# Reading the interface between a minibinder and an SHSP domain

The target is an SHSP domain-containing protein from Agaricales.

Target sequence: MNCRADPSLYTLMVAALPPSITSDMVTISANKGDRLRINAQAWGGENAAHYEWQVSFPPRDVDLSRVQARFENGGLTVRVPRFSRW

Starting minibinder: GSKYKFSVTFRIIKTKKGIKIERIRNPNEPPDFKVVPLEVEESKDGKSLKVKILLYKDEEARKKGKPLKEKEITIDLEDEDDEVLILQFFPKN

Co-folded model of the target and the binder:
Amino acid sequence: MNCRADPSLYTLMVAALPPSITSDMVTISANKGDRLRINAQAWGGENAAHYEWQVSFPPRDVDLSRVQARFENGGLTVRVPRFSRW
Amino acid sequence: GSKYKFSVTFRIIKTKKGIKIERIRNPNEPPDFKVVPLEVEESKDGKSLKVKILLYKDEEARKKGKPLKEKEITIDLEDEDDEVLILQFFPKN
């Protein structure tokens, strides 16, 4: 998983998910404050295609209540707004 | 916005009275036939949530209690965490 940091936004990118992972197999959880977890797995544990990522952000850096995500070109993009430091 | 990949958003809130689950629908979101409902159980010490996500083929299967698939995630709650946002995706029909 790659992360790009811009002044107002983190962009998390999970490229190259296996073709057998469809979007309904993805669950994103965001704790209030600073922790985000991505679970990408086949339902029922029927195969080995299981991916889990966790990202912790600095305290008060991000607004996890405004997380947005989408699939593009077989990859997952998660946009995490940052609070202004200016 | 994405035209063909949608998520259903749940907000799980730990209150004095217990667990509250709010579904936040995107206005362009198709019916959620494949992932309903969330079942949430708080641990006895209040430090984690067990979230069961259920996938049904259609509404009739849901009414009969016959899920195609299910999975369970455990979400650890840090100090003073009282809210978790969950985004569950589903494919375009």
């Amino acid at each position: 998983m790659n992360c790009r940091a811009d002044p107002s936004l983190y962009t998390l990118m999970v490229a190259a998910l296996p073709p057998s992972i469809t979007s309904d197999m993805v669950t994103i959880s965001a704790n209030k404050g600073d922790r985000l977890r991505i679970n990408a797995q086949a339902w029922g544990g029927e195969n080995a295609a299981h991916y889990e990522w966790q990202v912790s952000f600095p305290p008060r850096d991000v607004d996890l209540s405004r997380v947005q995500a989408r699939f593009e070109n077989g990859g997952l993009t998660v946009r995490v707004p940052r609070f202004s430091r200016w | 916005g994405s035209k063909y990949k949608f998520s259903v958003t749940f907000r799980i809130i730990k209150t004095k009275k217990g667990i509250k689950i709010e579904r936040i629908r995107n206005p362009n979101e198709p019916p959620d036939f494949k992932v309903v409902p969330l079942e949430v159980e708080e641990s006895k010490d209040g430090k984690s949530l067990k979230v069961k996500i259920l996938l049904y083929k259609d509404e009739e299967a849901r009414k009969k209690g016959k899920p195609l698939k299910e999975k369970e995630i455990t979400i650890d709650l840090e100090d003073e965490d009282d809210e978790v946002l969950i985004l569950q995706f589903f494919p375009k029909n």

All structures and binding effects here are computed predictions, not measurements.

1. In the model, do L55M, D76L and E78Y tighten or loosen the complex? Neither, so the starting design remains our reference. The binder's M55 still rests on the target's W43, and L76 keeps its hydrogen bonds to target N31 and R35, which it makes through its backbone. Y78 gives up a salt bridge with target R35 but lies against that residue and G33, which may compensate.

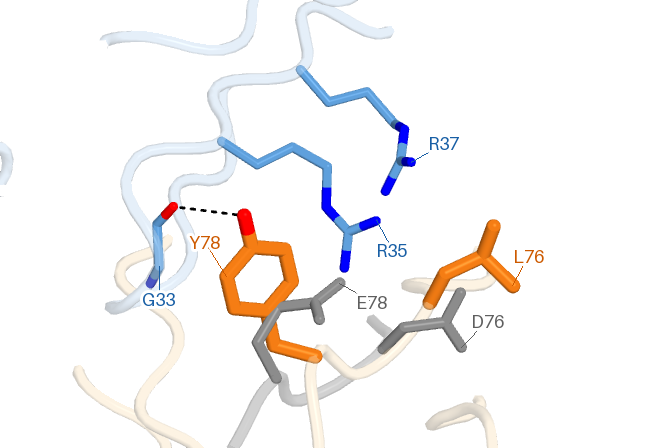
D76L and E78Y near target G33, R35 and R37, with old side chains in gray, new ones in orange and target residues in blue. The close-ups each come from a single predicted structure, whose polar contacts are dashed; the description keeps to bonds found in a majority of the models.

2. Do S2E and L85I improve predicted binding? No, they are roughly neutral. Binder position 2 has little contact with the target either way. L85 has a backbone hydrogen bond with target A30 and touches S65, whereas I85 leans on target N31. New contacts elsewhere, including a salt bridge from binder K69 to target D24, may offset the loss.

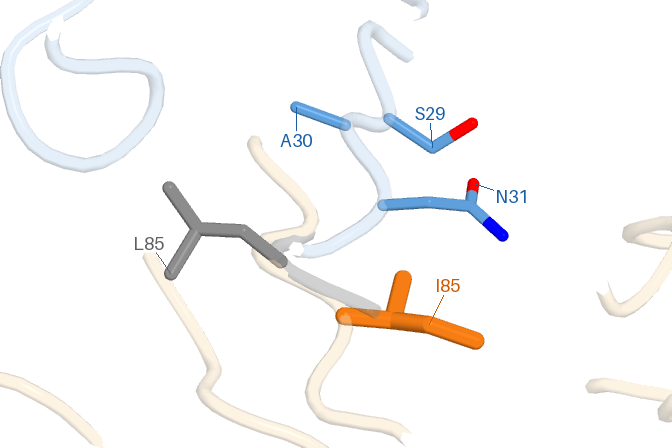
L85I beside target S29, A30 and N31.

3. Should we expect K69L, K71F and L87M to boost binding? No, expect a steep decline. The model cannot place this variant reliably, so we can reason only from the reference. There both lysines lie against target W43, and K71 also hydrogen-bonds to target T27 and the backbone of M25. A phenylalanine side chain cannot make those bonds, a plausible cause, though the other mutations may share the blame.

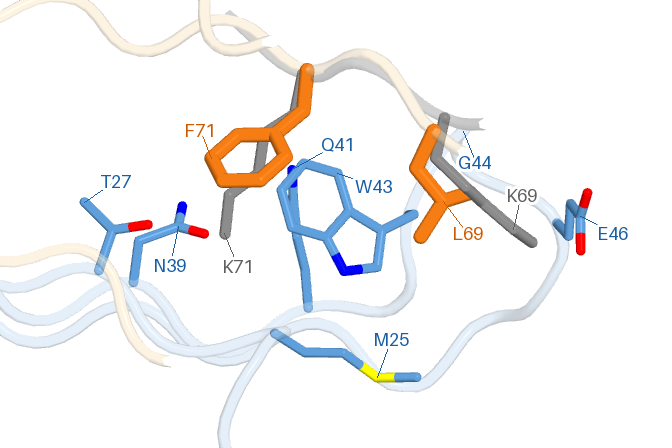
K71F and K69L with target M25, T27, N39, Q41, W43, G44 and E46.

4. Tell me whether the variant with D76T and E83W gains or loses predicted affinity. It loses affinity. In the reference, the backbone of D76 bonds to target N31 and R35, and that of E83 to target K32. T76 and W83 only graze the target. Since the lost bonds involve the main chain, the pair probably changes how this stretch of binder sits.

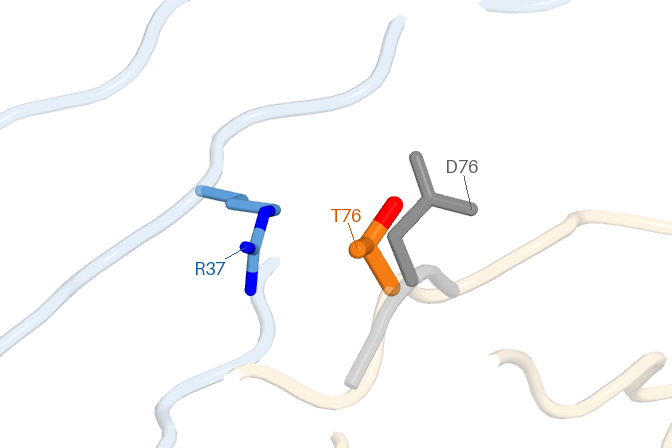
D76T next to target R37.

5. Do K69E, D82L and I86V tighten or loosen the modelled complex? They loosen it greatly, leaving no dependable pose. D82L removes the charge that pairs with target K32, and K69E puts an acid where lysine lay against target W43. Either could matter more than trimming I86, which has little contact in the reference, but this variant cannot separate them.

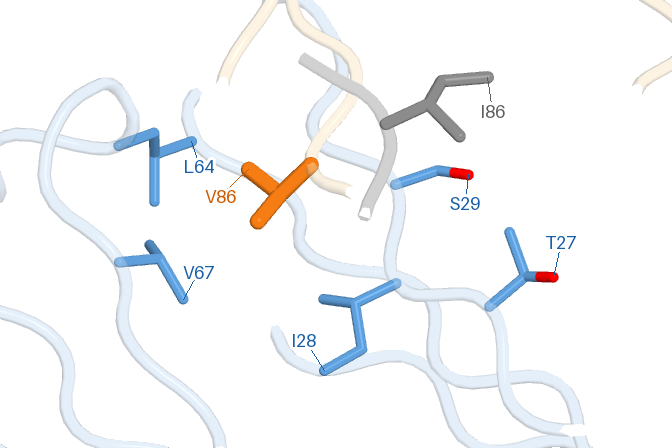
I86V with target T27, I28, S29, L64 and V67.

6. Do G1M, K69Y and F90Y improve computed binding? No, it stays about the same. Binder position 1 has no lasting contact, and position 90 only brushes the target with either ring. Y69 takes over the lysine's contact with target W43, suggesting that a positive charge is not essential there.

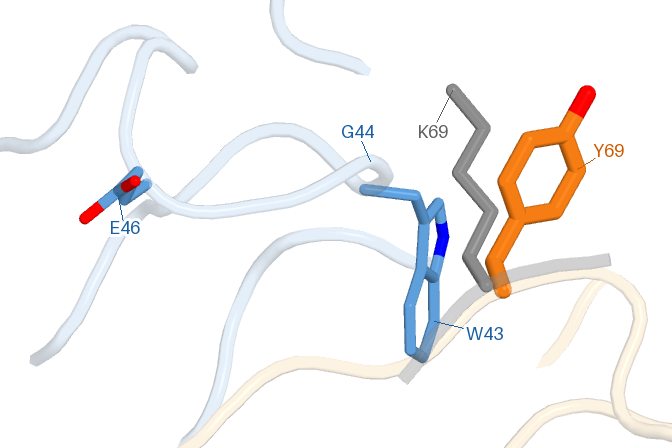
K69Y beside target W43, G44 and E46.

7. Should we expect a boost from K5N and F89R? Yes, a boost is likely, and this variant becomes the reference. Where K5 hardly reached the target, N5 forms a backbone hydrogen bond with its A69, and binder L87 now nestles against target I28. R89, however, loses the phenylalanine's backbone bond to target V26 and its packing with V26, A69 and F71. The gains seem to outweigh that loss; it does not follow that both mutations help.

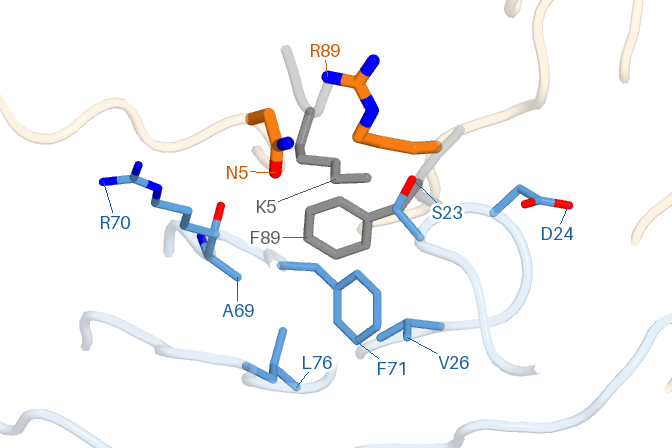
F89R and K5N among target S23, D24, V26, A69, R70, F71 and L76.

8. Does the variant with I73M, E78Q and L87V gain or lose affinity? It is predicted to lose affinity. V87 keeps the backbone bond to target I28, but the shorter side chain no longer packs against I28 or V67. Q78 touches target R35 without a salt bridge, and M73 keeps target T27 but loses N39. Each mutation gives something up, so the cost may be shared.

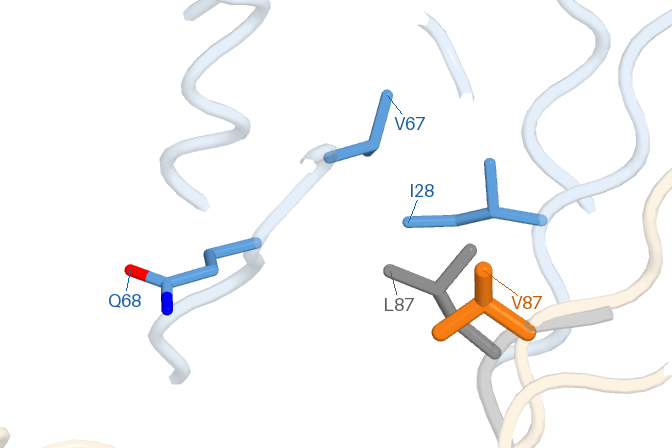
L87V with target I28, V67 and Q68.

9. In the model, do K71V and D76L tighten or loosen the complex? They loosen it severely, and no trustworthy pose emerges. D76L was tolerated in variant 1, albeit in different company, so suspicion falls on K71V. Valine cannot supply the lysine's hydrogen bonds to target M25 and T27, and it offers less length to lay against W43.

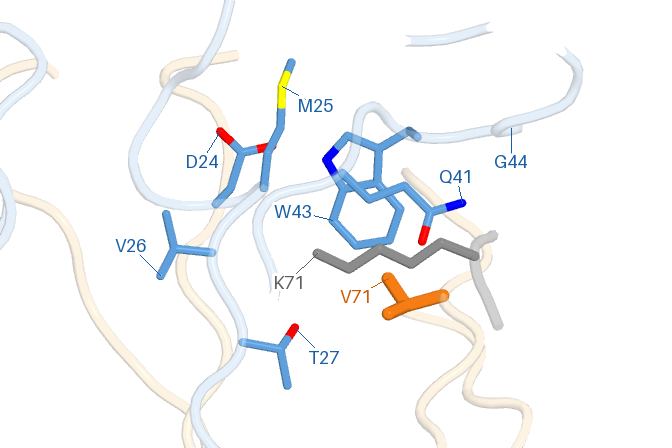
K71V with target D24, M25, V26, T27, Q41, W43 and G44.

10. Do E70F, L77E and E83Y improve predicted binding? No, they make it far worse, and the binder's placement becomes uncertain. In the reference, E70 and E83 pair backbone to backbone with target G44 and K32, while L77 scarcely meets the target. Such bonds need no particular side chain, so the contacts alone do not explain the drop.

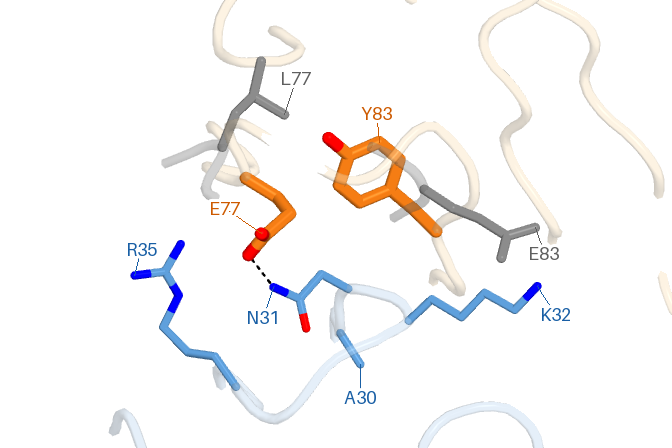
E83Y and L77E near target A30, N31, K32 and R35.

11. Should we expect I75T, E83A and I86Y to boost binding? No, expect a decline. The binder shifts: Y86 takes the contacts with target A30 and S65 that belonged to L85, and Q88 takes the backbone bond to target I28 from L87. It looks as though the strand has slipped by one residue. A83 also loses the bond to target K32, while position 75 touches only lightly before and after.

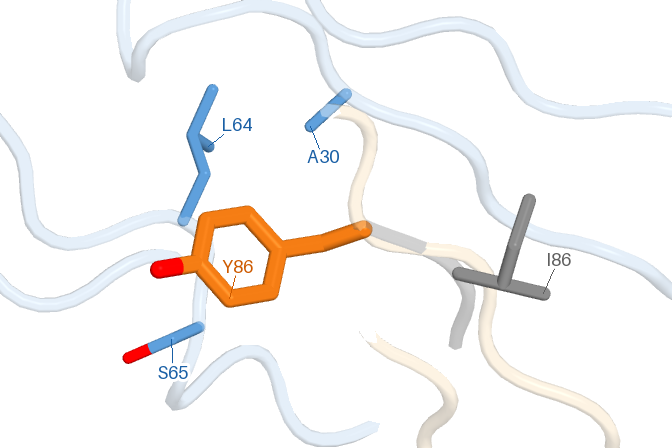
I86Y beside target A30, L64 and S65.

12. Tell me whether I75R, L85R and F90Q raise or lower computed affinity. They lower it sharply, with no reliable pose to inspect. In the reference, L85 bonds to target A30 and rests on S65, I75 lies near target R37, and F90 hardly engages. Adding arginines near a surface that already carries K32, R35 and R37 may bring both crowding and repulsion.

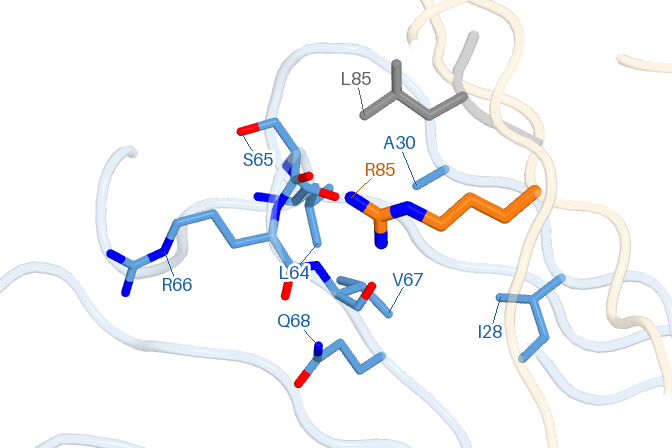
L85R with target I28, A30, L64, S65, R66, V67 and Q68.

13. Do N5Q, K69R and V84I tighten or loosen the modelled complex? They loosen it. Q5 bonds to the backbone of target F71 but loses the main-chain pairing with A69, a possible cost. Yet R69 keeps target W43 and adds a salt bridge with D24, and I84 gains packing against target N31. The contacts give no clear explanation, a reminder that new interactions need not add up to a better design.

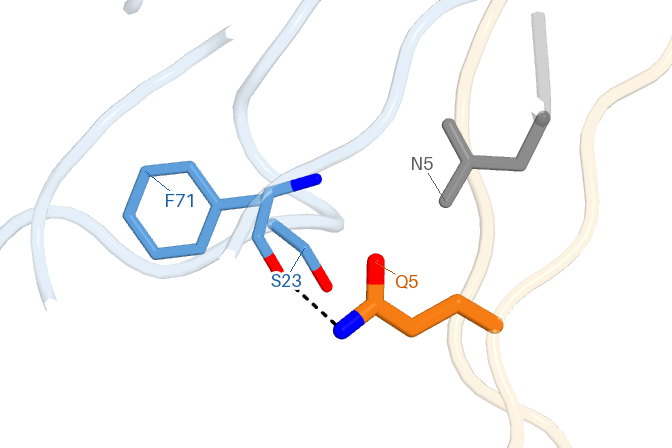
N5Q near target S23 and F71.

14. Do D76E, V84I and R89L improve predicted binding? Yes, and all three pass into the new reference. L89 restores the backbone bond to target V26 and packs against V26 and A69, a nonpolar patch that should suit leucine better than arginine. E76 keeps its backbone bonds and, being longer than aspartate, reaches target R35 for a salt bridge. I84 touches target N31, as it did in variant 13, so the other two mutations are likelier contributors.

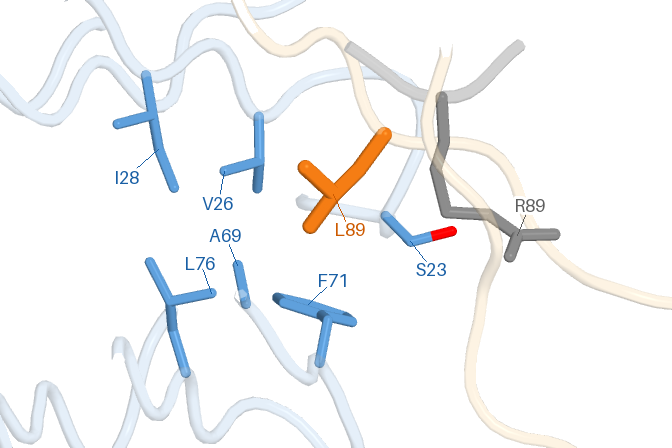
R89L among target S23, V26, I28, A69, F71 and L76.

15. Should we expect E83W, I86L and Q88R to boost binding? Yes, a boost is likely, and this variant is now the reference. W83 trades a backbone bond for packing against target K32, and L86 covers target T27 as well as S29. R88 gives up the glutamine's hydrogen bonds to target D24, V26 and T27, while binder K71 trades its bond to T27 for contact with target Q41. Added packing may outweigh the lost bonds. E83W also appeared in the poorer variant 4, so it does not guarantee a gain.

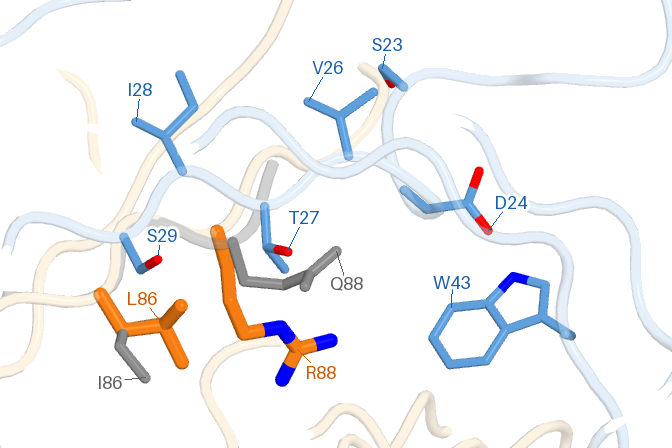
Q88R and I86L with target S23, D24, V26, T27, I28, S29 and W43.

16. Does the variant with K69F, I75T and W83D gain or lose affinity? It is predicted to lose a great deal. F69 and D83 come away from target W43 and K32, and T75 only skims target S29. The pose moves, and binder I53 and L55 leave W43 too. Since tyrosine was tolerated at position 69, an aromatic ring there is unlikely to be the whole story.

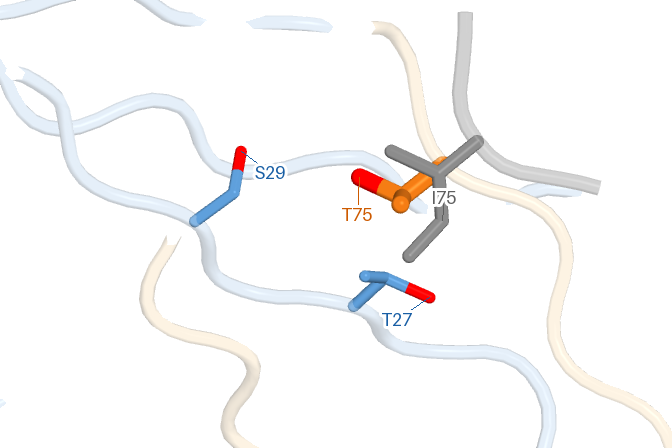
I75T beside target T27 and S29.

17. In the model, do E70K and D81K tighten or loosen the complex? They loosen it. K70 loses the backbone pairing with target G44, and K81 loses the aspartate's hydrogen bonds to target N31 and K32. The neighbouring binder residues D82 and W83 let go of K32 as well. A positive charge probably sits poorly in a loop that faces the target's K32 and R35.

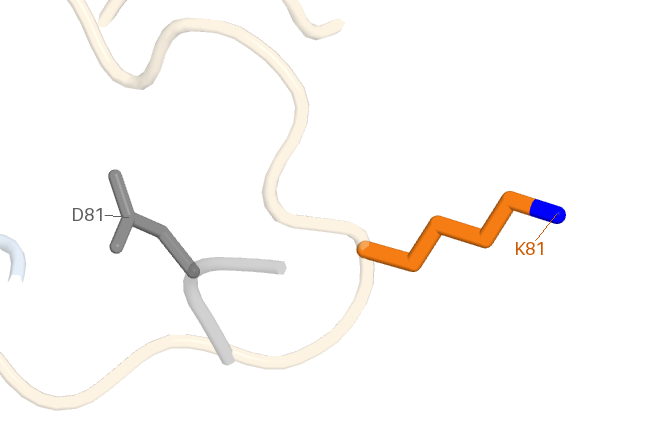
D81K, with no target residue close enough to be drawn.

18. Do Y4I, K69I and E80F improve computed binding? No, they make it much worse, and the model settles on no convincing pose. In the reference, Y4 lies against target R70 and K69 against target W43, contacts that a short, branched isoleucine may struggle to keep. E80 has little direct contact, though replacing it removes an acid near target K32. We cannot tell which matters most.

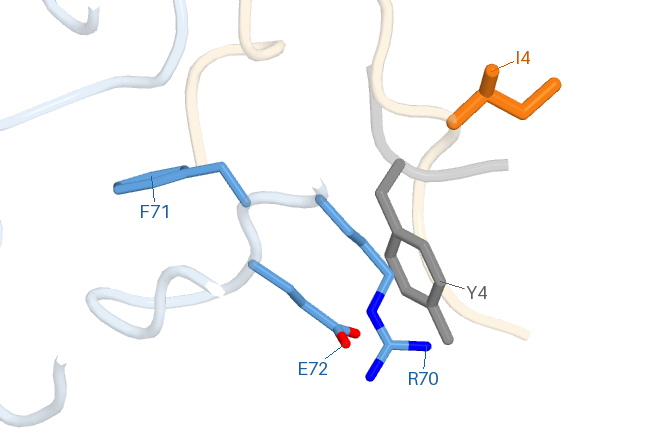
Y4I with target R70, F71 and E72.

19. Should we expect a boost from Y4W, I75R and D82W? No, expect a large decline. In a shifted pose, W4 spreads from target R70 onto Q68, A69 and R79, but W82 replaces the salt bridge to target K32 with packing. R75 hydrogen-bonds to target S29 while bringing its charge close to R37. Poorer charge pairing may outweigh the added surface.

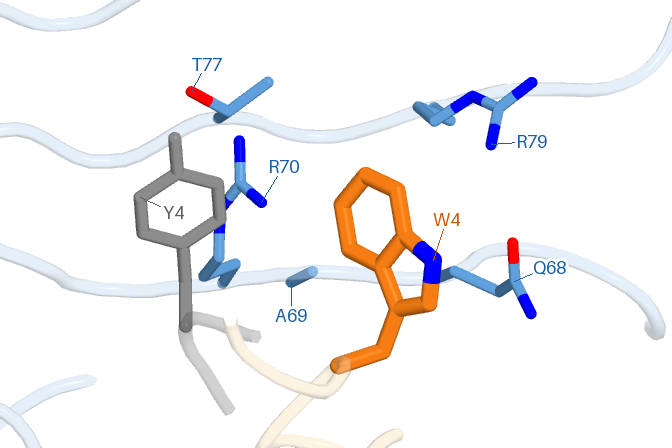
Y4W among target Q68, A69, R70, T77 and R79.

The best design overall is variant 15, which carries K5N, D76E, E83W, V84I, I86L, Q88R and F89L relative to the start. It is predicted to bind far better than the starting design, and its interface is modelled with confidence.

Final minibinder: GSKYNFSVTFRIIKTKKGIKIERIRNPNEPPDFKVVPLEVEESKDGKSLKVKILLYKDEEARKKGKPLKEKEITIELEDEDDWILLLRLFPKN

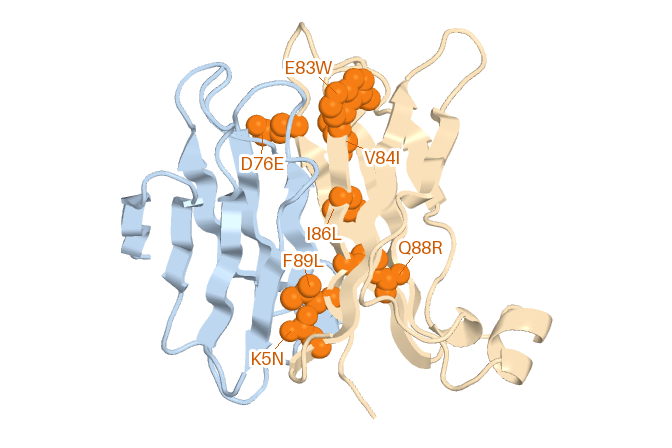
The whole final complex, with the target in pale blue, the binder in pale orange and side chains that differ from the start as orange spheres.

What, then, does this target want? The predictions favor a binder strand whose backbone pairs with target A30, I28 and V26 through positions 85, 87 and 89. Leucine serves at all three, and at 86, which covers target T27 and S29. Nearby, they favor asparagine at binder position 5, bonding to the backbone of target A69 and F71, with Y4 against target R70. Target W43 is best surrounded by binder I53, L55, K71 and a lysine at 69, where tyrosine is also tolerated. Facing the target's N31 and its basic K32, R35 and R37, the predictions favor acids at binder positions 76, 78, 81 and 82, though 76 and 78 can accept uncharged residues, along with isoleucine at 75 and, in the final setting, tryptophan at 83.

They argue against replacing binder K71, shortening L87, putting a polar or charged residue at 75, removing the acid at 82, or adding positive charge opposite the target's basic patch. Because every variant combines mutations, each of these preferences is an inference from the series as a whole.